# A helical minibinder on the strands of a Zn-ribbon OB-fold protein

The surface under review is a group of β-strands, bordered by loops and short helices, on a Zn-ribbon domain-containing OB-fold protein from Halomicroarcula marina. A 94-residue minibinder lays its fifth helix across these strands, while its other helices meet the rim.

Target sequence: MSPDQDQRRGHDAFLDAVDADDAFYVECSNGHGSLPPRRACPHCGDQQLAERSLPETGRVQAHTVVHVPTEEFAGRAPYVTAIADFGPVTLTGLVVDSRAEDVENGMTVAVDTDETPEGDTSALVFVPR

Starting binder: SSEFEEAKKIFDKLVGNYSPEERKELFKIFLDLFREIRKAGRKLSGEEVSRIVEKVLRRHGYDPEEFLKDPEYFQFYLAIQILAHKIAQVLNNQ

Structure prediction before any mutation:
């Protein structure tokens, strides 16, 4: 049996798993964690990949406020984006359920999904713990 | 420069999940962001930094409007915004 033929791939698969409360990352045989799930490890090219449960929380490593310059997006900006360390992987997403001034490095967050600021696709978000 | 090396450390943290080929493209964007922000020669507002991001992304063949419609490209757009704002912080702390 070849597990690579049954593995979930792409960012959409990761977001679906977050929605299903089954968030995961992939780990190669050399111990590198990565997302989105790809056919090969982006660090070393190893194709022996296994799904692992994503830790329930991560820590914000960096954040900023994003300003959208066009008037079509005025009702959605400004918004906060962050990089969060979940141990085996780092993730980038929007910070929700928090005022921008309350977001700080070291903050504990959990993953969720929400619509993009334009409202037409899903995005990875971080919810304060 | 020490400013460049400090900005490079931020870049290295951001690209952890990308392939070597993707990292090369991202590094070209990083260099362009660093150059544009340094060229301004003054403290930039958050909005001005965000506008530089969009200018640089268009220069590299990306359409920022399309990033808002695709979750994977949206992740990339957000990461580049973080990188640019951190570069600006490094350069404006003089």
């Amino acid at each position: 049996m070849s597990p690579d033929q049954d593995q979930r791939r792409g960012h959409d698969a990761f977001l679906d798993a977050v929605d299903a409360d089954d968030a995961f990352y992939v780990e190669c045989s050399n111990g590198h964690g990565s997302l989105p799930p790809r056919r090969a490890c982006p660090h070393c090219g190893d194709q022996q990949l296994a799904e692992r449960s994503l830790p329930e929380t991560g820590r914000v490593q960096a954040h900023t406020v994003v300003h959208v310059p066009t008037e079509e997006f005025a009702g959605r900006a400004p918004y906060v984006t962050a990089i969060a360390d979940f141990g085996p992987v780092t993730l980038t997403g929007l910070v929700v359920d928090s005022r921008a001034e309350d977001v700080e490095n070291g903050m504990t967050v959990a993953v969720d999904t929400d619509e993009t600021p334009e409202g037409d696709t899903s995005a990875l978000v971080f919810v304060p713990r | 420069s020490s400013e460049f090396e400090e900005a490079k450390k931020i870049f290295d943290k951001l690209v952890g999940n990308y392939s070597p080929e993707e990292r090369k493209e991202l590094f070209k964007i990083f260099l362009d962001l660093f150059r544009e922000i340094r060229k301004a020669g003054r403290k930039l507002s958050g909005e001005e930094v965000s506008r530089i991001v969009e200018k640089v992304l268009r220069r590299h063949g990306y359409d920022p409007e399309e990033f808002l419609k695709d979750p994977e490209y949206f992740q990339f757009y957000l990461a580049i915004q973080i990188l640019a704002h951190k570069i600006a912080q490094v350069l404006n702390n003089q």

All structures and outcomes here are computed, and none has been confirmed by experiment. Each step makes substitutions in the best binder so far, called the parent, and is compared with it.

## The strands and their neighboring loop

Step 1 combines Pro71Phe and Gln81Glu in helix 5, where the proline touches target Leu15 and Thr121 and the glutamine touches target Val66. The pair is predicted to be neutral, and the parent stays. The phenylalanine reaches target His11, Leu15 and Leu124 and the glutamate keeps Val66, so the extra bulk and charge bring no evident net gain.

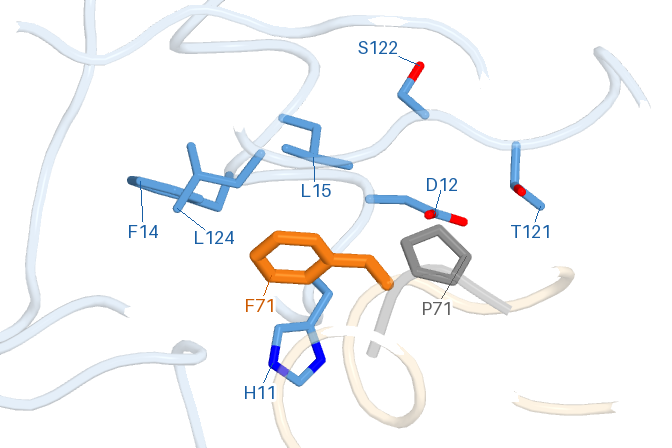
Pro71Phe near target His11, Leu15 and Leu124, with the old side chain gray, the new one orange and target residues blue. The close-ups each come from a single predicted structure, whose polar contacts are dashed; the text follows the consensus of the predictions, so the two can differ.

Step 2 makes Leu78Tyr and Lys86Arg. The leucine lies on target Thr81, Gly93 and Leu94, and the lysine hydrogen-bonds to the backbone of target His63. This design ranks worse. The tyrosine bonds to target Tyr79 but leaves Gly93, and the arginine finds no lasting partner. Either change could be responsible.

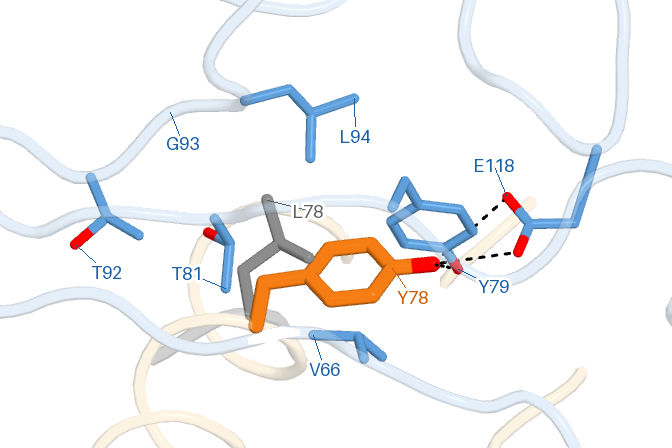
Leu78Tyr among target Val66, Tyr79, Thr81 and Leu94.

Step 3 is Ser50Asp in helix 3, where the serine bonds to the backbone of target His67. The substitution is computed to be favorable and enters the parent. The aspartate bonds to the backbone of both His67 and Val68 and rests against target Val66 and Val68. A carboxylate can accept hydrogen bonds from two neighboring amides, which probably anchors this loop better than one hydroxyl does.

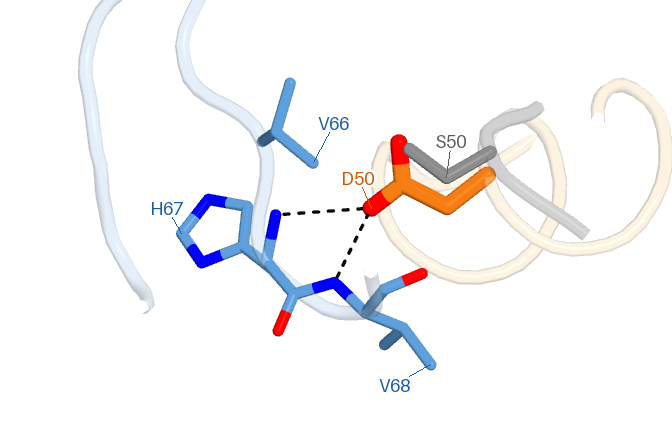
Ser50Asp beside target Val66, His67 and Val68.

Step 4 brings Phe74Tyr, Tyr77Glu and Ile82Arg to helix 5. The old residues touch, respectively, target Phe73, Leu94 and Ala123; Thr70; and Thr81, Ala82 and Thr64. The result ranks far worse. The binder cannot be placed reliably, so its new contacts are unknown. Adding two charges and a hydroxyl to a largely nonpolar face is a plausible cause.

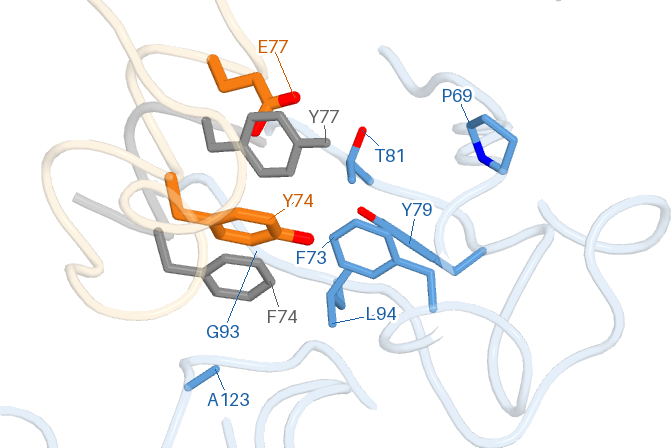
Phe74Tyr and Tyr77Glu near target Phe73, Tyr79 and Leu94.

## The end of helix 1 and the face of helix 5

Step 5 pairs Asn17Gln with His85Ala. The asparagine, in helix 1, touches target Leu35 and bonds to Arg38 and the Thr90 backbone; the histidine bonds to target Thr64. Together they are predicted to be beneficial, and both are carried forward. The glutamine keeps those bonds and adds others to the side chain and backbone of target Thr92, while the alanine still touches Thr64. Nearby, binder Val15 now meets target His43, and binder Gly16 forms a backbone bond with target Leu35. Longer reach at 17 may explain the gain, though less bulk at 85 could also contribute.

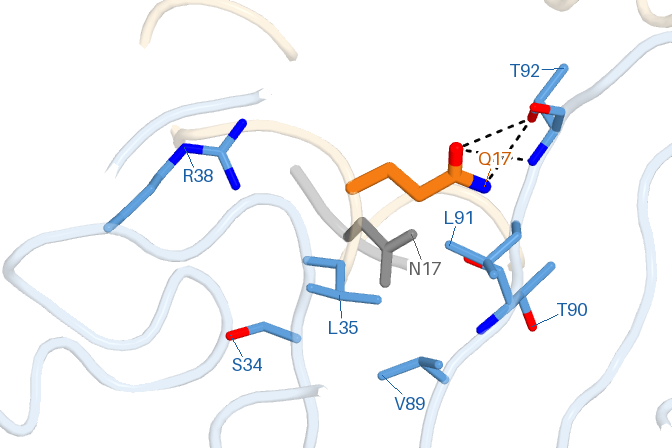
Asn17Gln among target Leu35, Arg38, Thr90 and Thr92.

Step 6 tries Pro71Ser and Leu78Phe. The proline touches target His11, Leu15 and Thr121, and the leucine covers target Thr81, Gly93 and Leu94. The combination is expected to hurt greatly. The serine bonds to target Asp12 and the ring extends to target Phe73 and Tyr79, but the contacts of binder Val15 and Gly16 just described disappear. This step alone cannot separate the two substitutions.

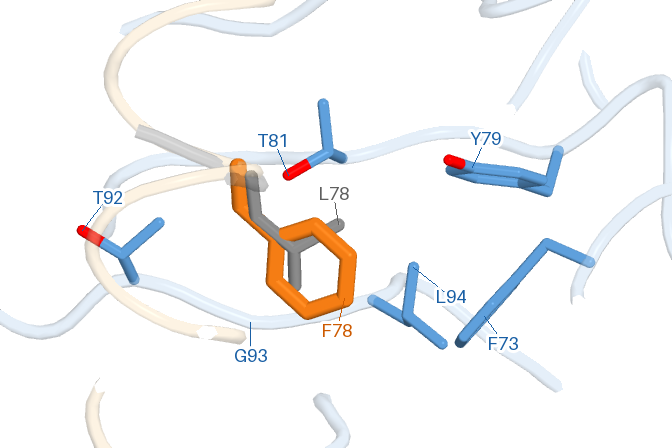
Leu78Phe among target Phe73, Tyr79, Thr81 and Leu94.

Step 7 is Leu14Phe, at a helix 1 position resting on target Ile83. It is computed to be unfavorable. The ring still meets Ile83, but binder Lys13, Val15 and Gly16 lose contacts, suggesting that the larger side chain displaces the end of the helix.

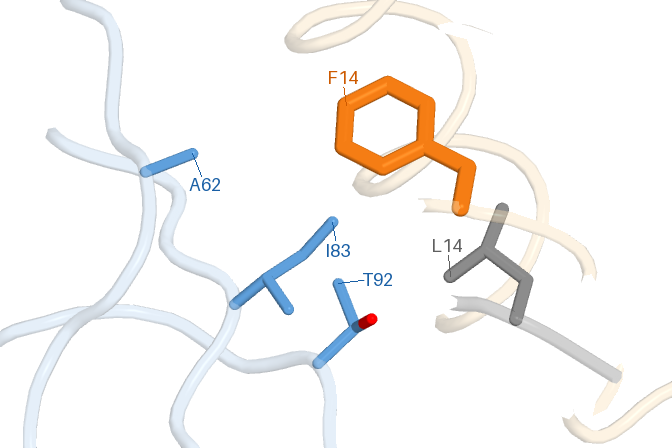
Leu14Phe near target Ala62, Ile83 and Thr92.

In step 8, Glu72Asn replaces a helix 5 residue lying against target His11. The ranking hardly moves, and the parent is retained. The asparagine only grazes His11, so that contact probably contributes little.

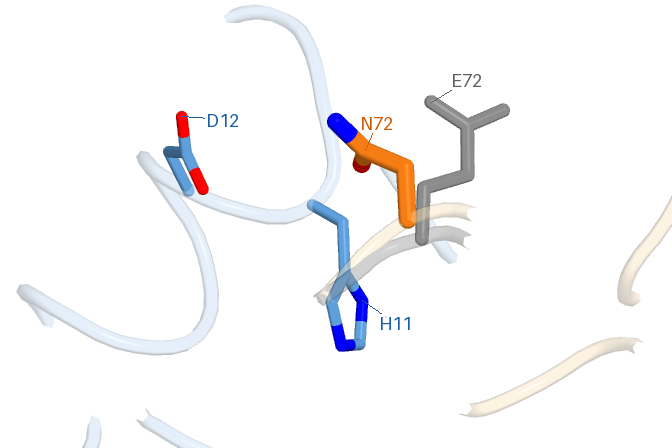
Glu72Asn beside target His11 and Asp12.

Step 9 combines Glu47Tyr, at a helix 3 contact with target Val68, and Leu78Glu, over target Thr81, Gly93 and Leu94. The prediction is strongly deleterious. The tyrosine just brushes target His67, while the new glutamate sits against target Thr81, Thr92 and Leu94. Burying a carboxylate without a charged partner is the likely cost, although it is not tested alone.

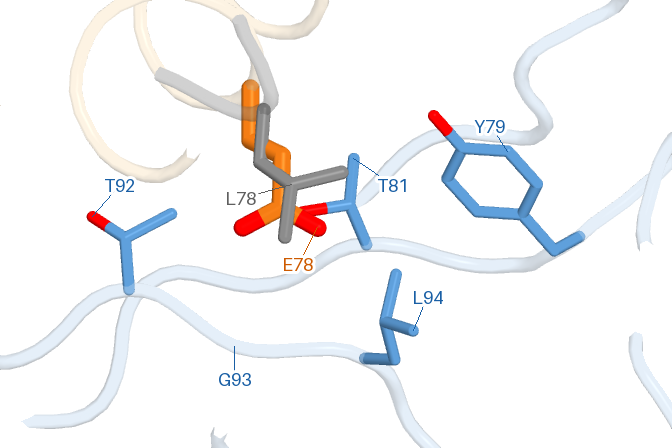
Leu78Glu among target Thr81, Thr92 and Leu94.

Step 10 makes Glu47Arg, Pro71Ser and Leu78Phe, whose parent residues touch target Val68, the patch around His11, and the patch around Gly93, respectively. It ranks far worse. The arginine lies along target His67 and Val68, but the other two behave as in step 6, and helix 1 loses the same contacts.

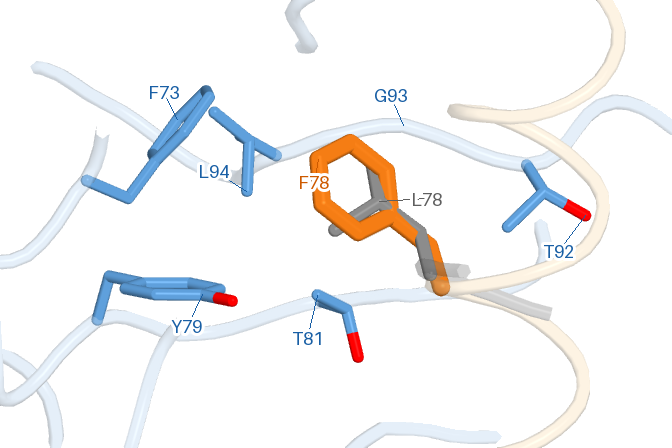
Leu78Phe near target Phe73, Thr81 and Gly93.

## The rim of the site

Step 11 reverses two charges with Arg23Glu and Lys69Glu. The arginine, in helix 2, bonds to the backbone of target Pro42, and the lysine, in helix 4, skims target Thr121. The pair is expected to hurt. Neither glutamate holds a contact. Glutamate cannot donate a hydrogen bond to a backbone carbonyl, and extra negative charge may also suit this acidic target poorly.

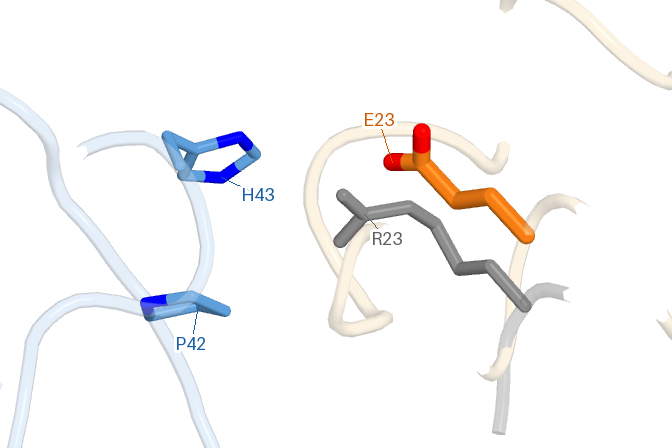
Arg23Glu beside target Pro42 and His43.

Step 12 introduces Val15Ser, Leu68Ala and Gln75Asp. The valine touches target His43, the leucine target Glu72 and Phe73, and the glutamine target Thr92. This set is computed to be highly unfavorable. The serine loses contact, the alanine touches only target Thr70, and the aspartate bonds to target His11. Binder Gln17 also loses its bonds to the Thr90 and Thr92 backbone. Reduced packing at several sites probably outweighs the new bonds.

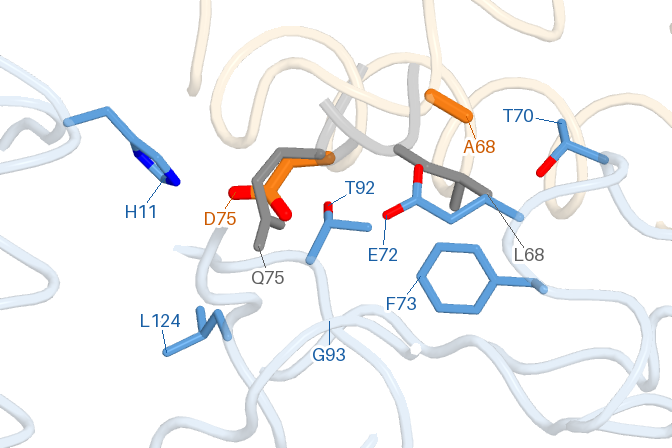
Leu68Ala and Gln75Asp near target His11, Thr70, Phe73 and Thr92.

## The middle of helix 5

Step 13 combines Glu47Arg, Tyr77Phe and Leu78Phe. The glutamate touches target Val68, the tyrosine bonds to the backbone of target Thr70, and the leucine covers target Gly93 and its neighbors. A large deleterious effect is predicted. The arginine adds target His67, Phe77 still touches Thr70 but cannot bond to it, and Phe78 reaches target Phe73. The binder's helix 1 again sheds contacts.

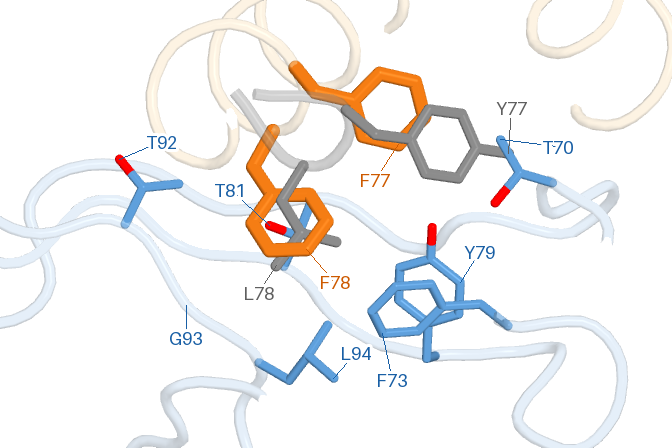
Tyr77Phe and Leu78Phe near target Thr70, Phe73 and Thr81.

Step 14 tests Leu78Phe alone, on the same patch of target Thr81, Gly93 and Leu94. It ranks far worse, so this substitution is enough to account for steps 6, 10 and 13. The ring adds target Phe73 and Tyr79, yet binder Val15, Gly16 and Gln17 all lose interactions. Leucine seems to fit a shallow seat where a rigid ring shifts the whole binder. Touching more residues locally need not improve an interface.

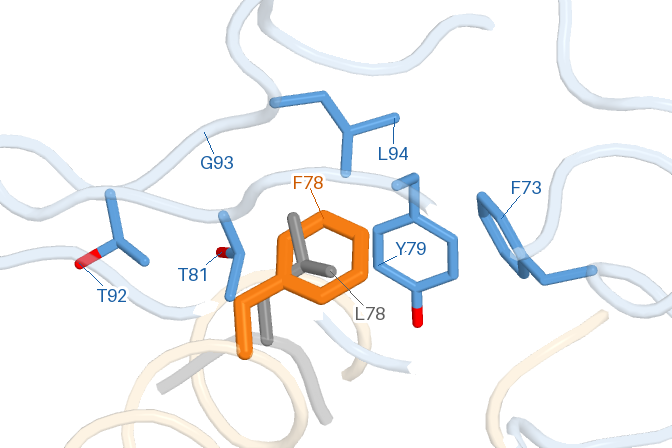
Leu78Phe over target Thr81, Gly93 and Leu94.

Step 15 is Gln81Arg, replacing a residue that touches target Val66 and bonds to target Tyr79. It is expected to hurt. The arginine keeps Val66 but bonds to the Val68 backbone instead, and binder Tyr77 and Leu78 each lose a hydrogen bond. Since the similarly sized glutamate is tolerated in step 1, the arginine's length may be the problem.

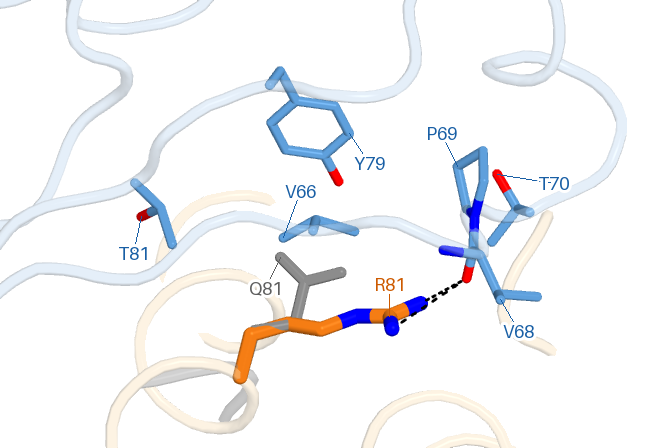
Gln81Arg among target Val66, Val68 and Tyr79.

Step 16 makes Pro71Ser, Phe74Leu and Ile82Thr. The proline touches target His11, Leu15 and Thr121; the phenylalanine, target Phe73, Leu94 and Ala123; and the isoleucine, target Thr81, Ala82 and Ile83. The design ranks better and becomes the parent. The serine bonds to target His11 and Asp12 and, through its backbone, to Thr121. The leucine keeps Phe73 and Ala123, while the threonine bonds to target Thr81 and touches Ala62 and Ile83. Smaller side chains with well-placed hydroxyls may seat the helix more closely, but the credit belongs to the set.

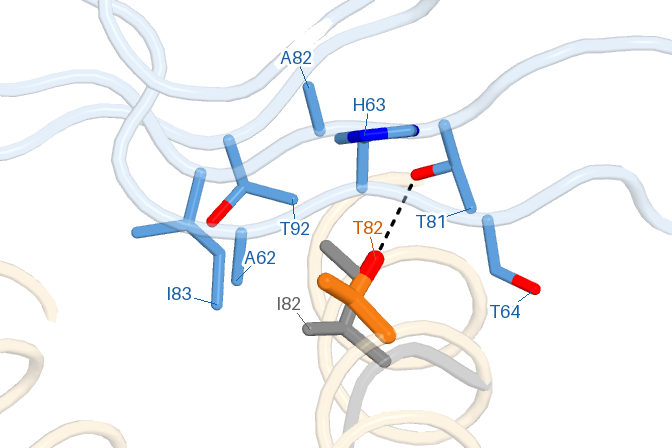
Ile82Thr among target Ala62, Thr81 and Ile83.

Step 17 applies Leu14Phe, Tyr77Phe and Leu78Phe, where the parent touches target Ile83, bonds to the Thr70 backbone, and covers the Gly93 patch, respectively. The outcome is computed to be very unfavorable. Binder Phe14 scarcely reaches Ile83, Phe77 lacks the bond, and Phe78 again extends to target Phe73 while helix 1 loosens. The smaller neighbors from step 16 apparently do not make room for these rings.

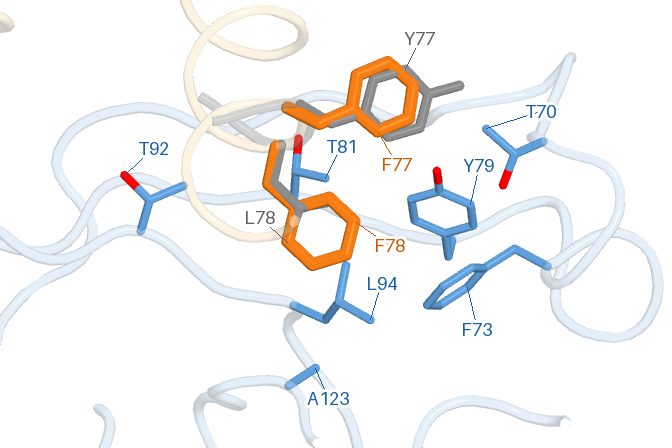
Tyr77Phe and Leu78Phe near target Thr70, Phe73 and Leu94.

## The interface as a whole

The best design comes from step 16 and carries Asn17Gln, Ser50Asp, Pro71Ser, Phe74Leu, Ile82Thr and His85Ala. It ranks far better than the start, and its predicted interface is confident.

Final binder: SSEFEEAKKIFDKLVGQYSPEERKELFKIFLDLFREIRKAGRKLSGEEVDRIVEKVLRRHGYDPEEFLKDSEYLQFYLAIQTLAAKIAQVLNNQ

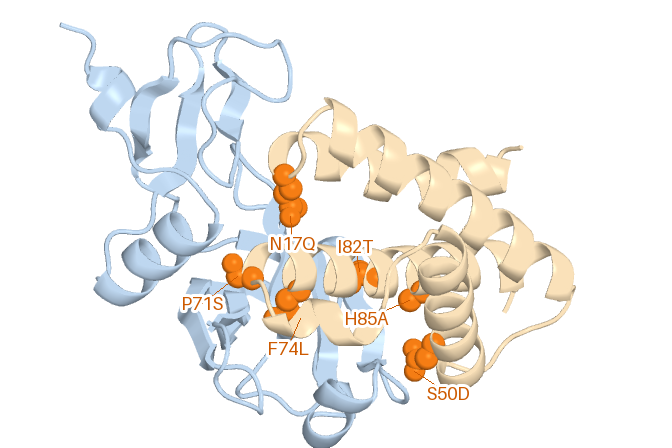
The final complex, with the target pale blue, the binder pale orange and side chains that differ from the start as orange spheres.

The predictions favor a compact helix 5 face on the target's strands. Leucine at binder position 78, over target Thr81, Gly93 and Leu94, is the clearest preference. Around it, the best design has leucine at 74, small hydroxyl residues at 71 and 82, and alanine at 85, all introduced in combinations. Binder Tyr77 and Gln81 supply bonds to target Thr70 and Tyr79.

At the rim, the predictions favor polar groups that reach the target's backbone: aspartate at 50 for His67 and Val68, glutamine at 17 for Thr90, and arginine at 23 for Pro42. Aspartate has the firmest support, since it is tested alone. Binder Leu14, Val15 and Leu68 provide nonpolar packing, while position 72 appears tolerant.

The predictions argue against phenylalanine at 14 or 78 and arginine at 81 and, less directly, against charge in the nonpolar center. Many poorly ranked designs lose the helix 1 contacts with target Leu35 and His43, so a gain beside a substitution should be weighed against losses across the site.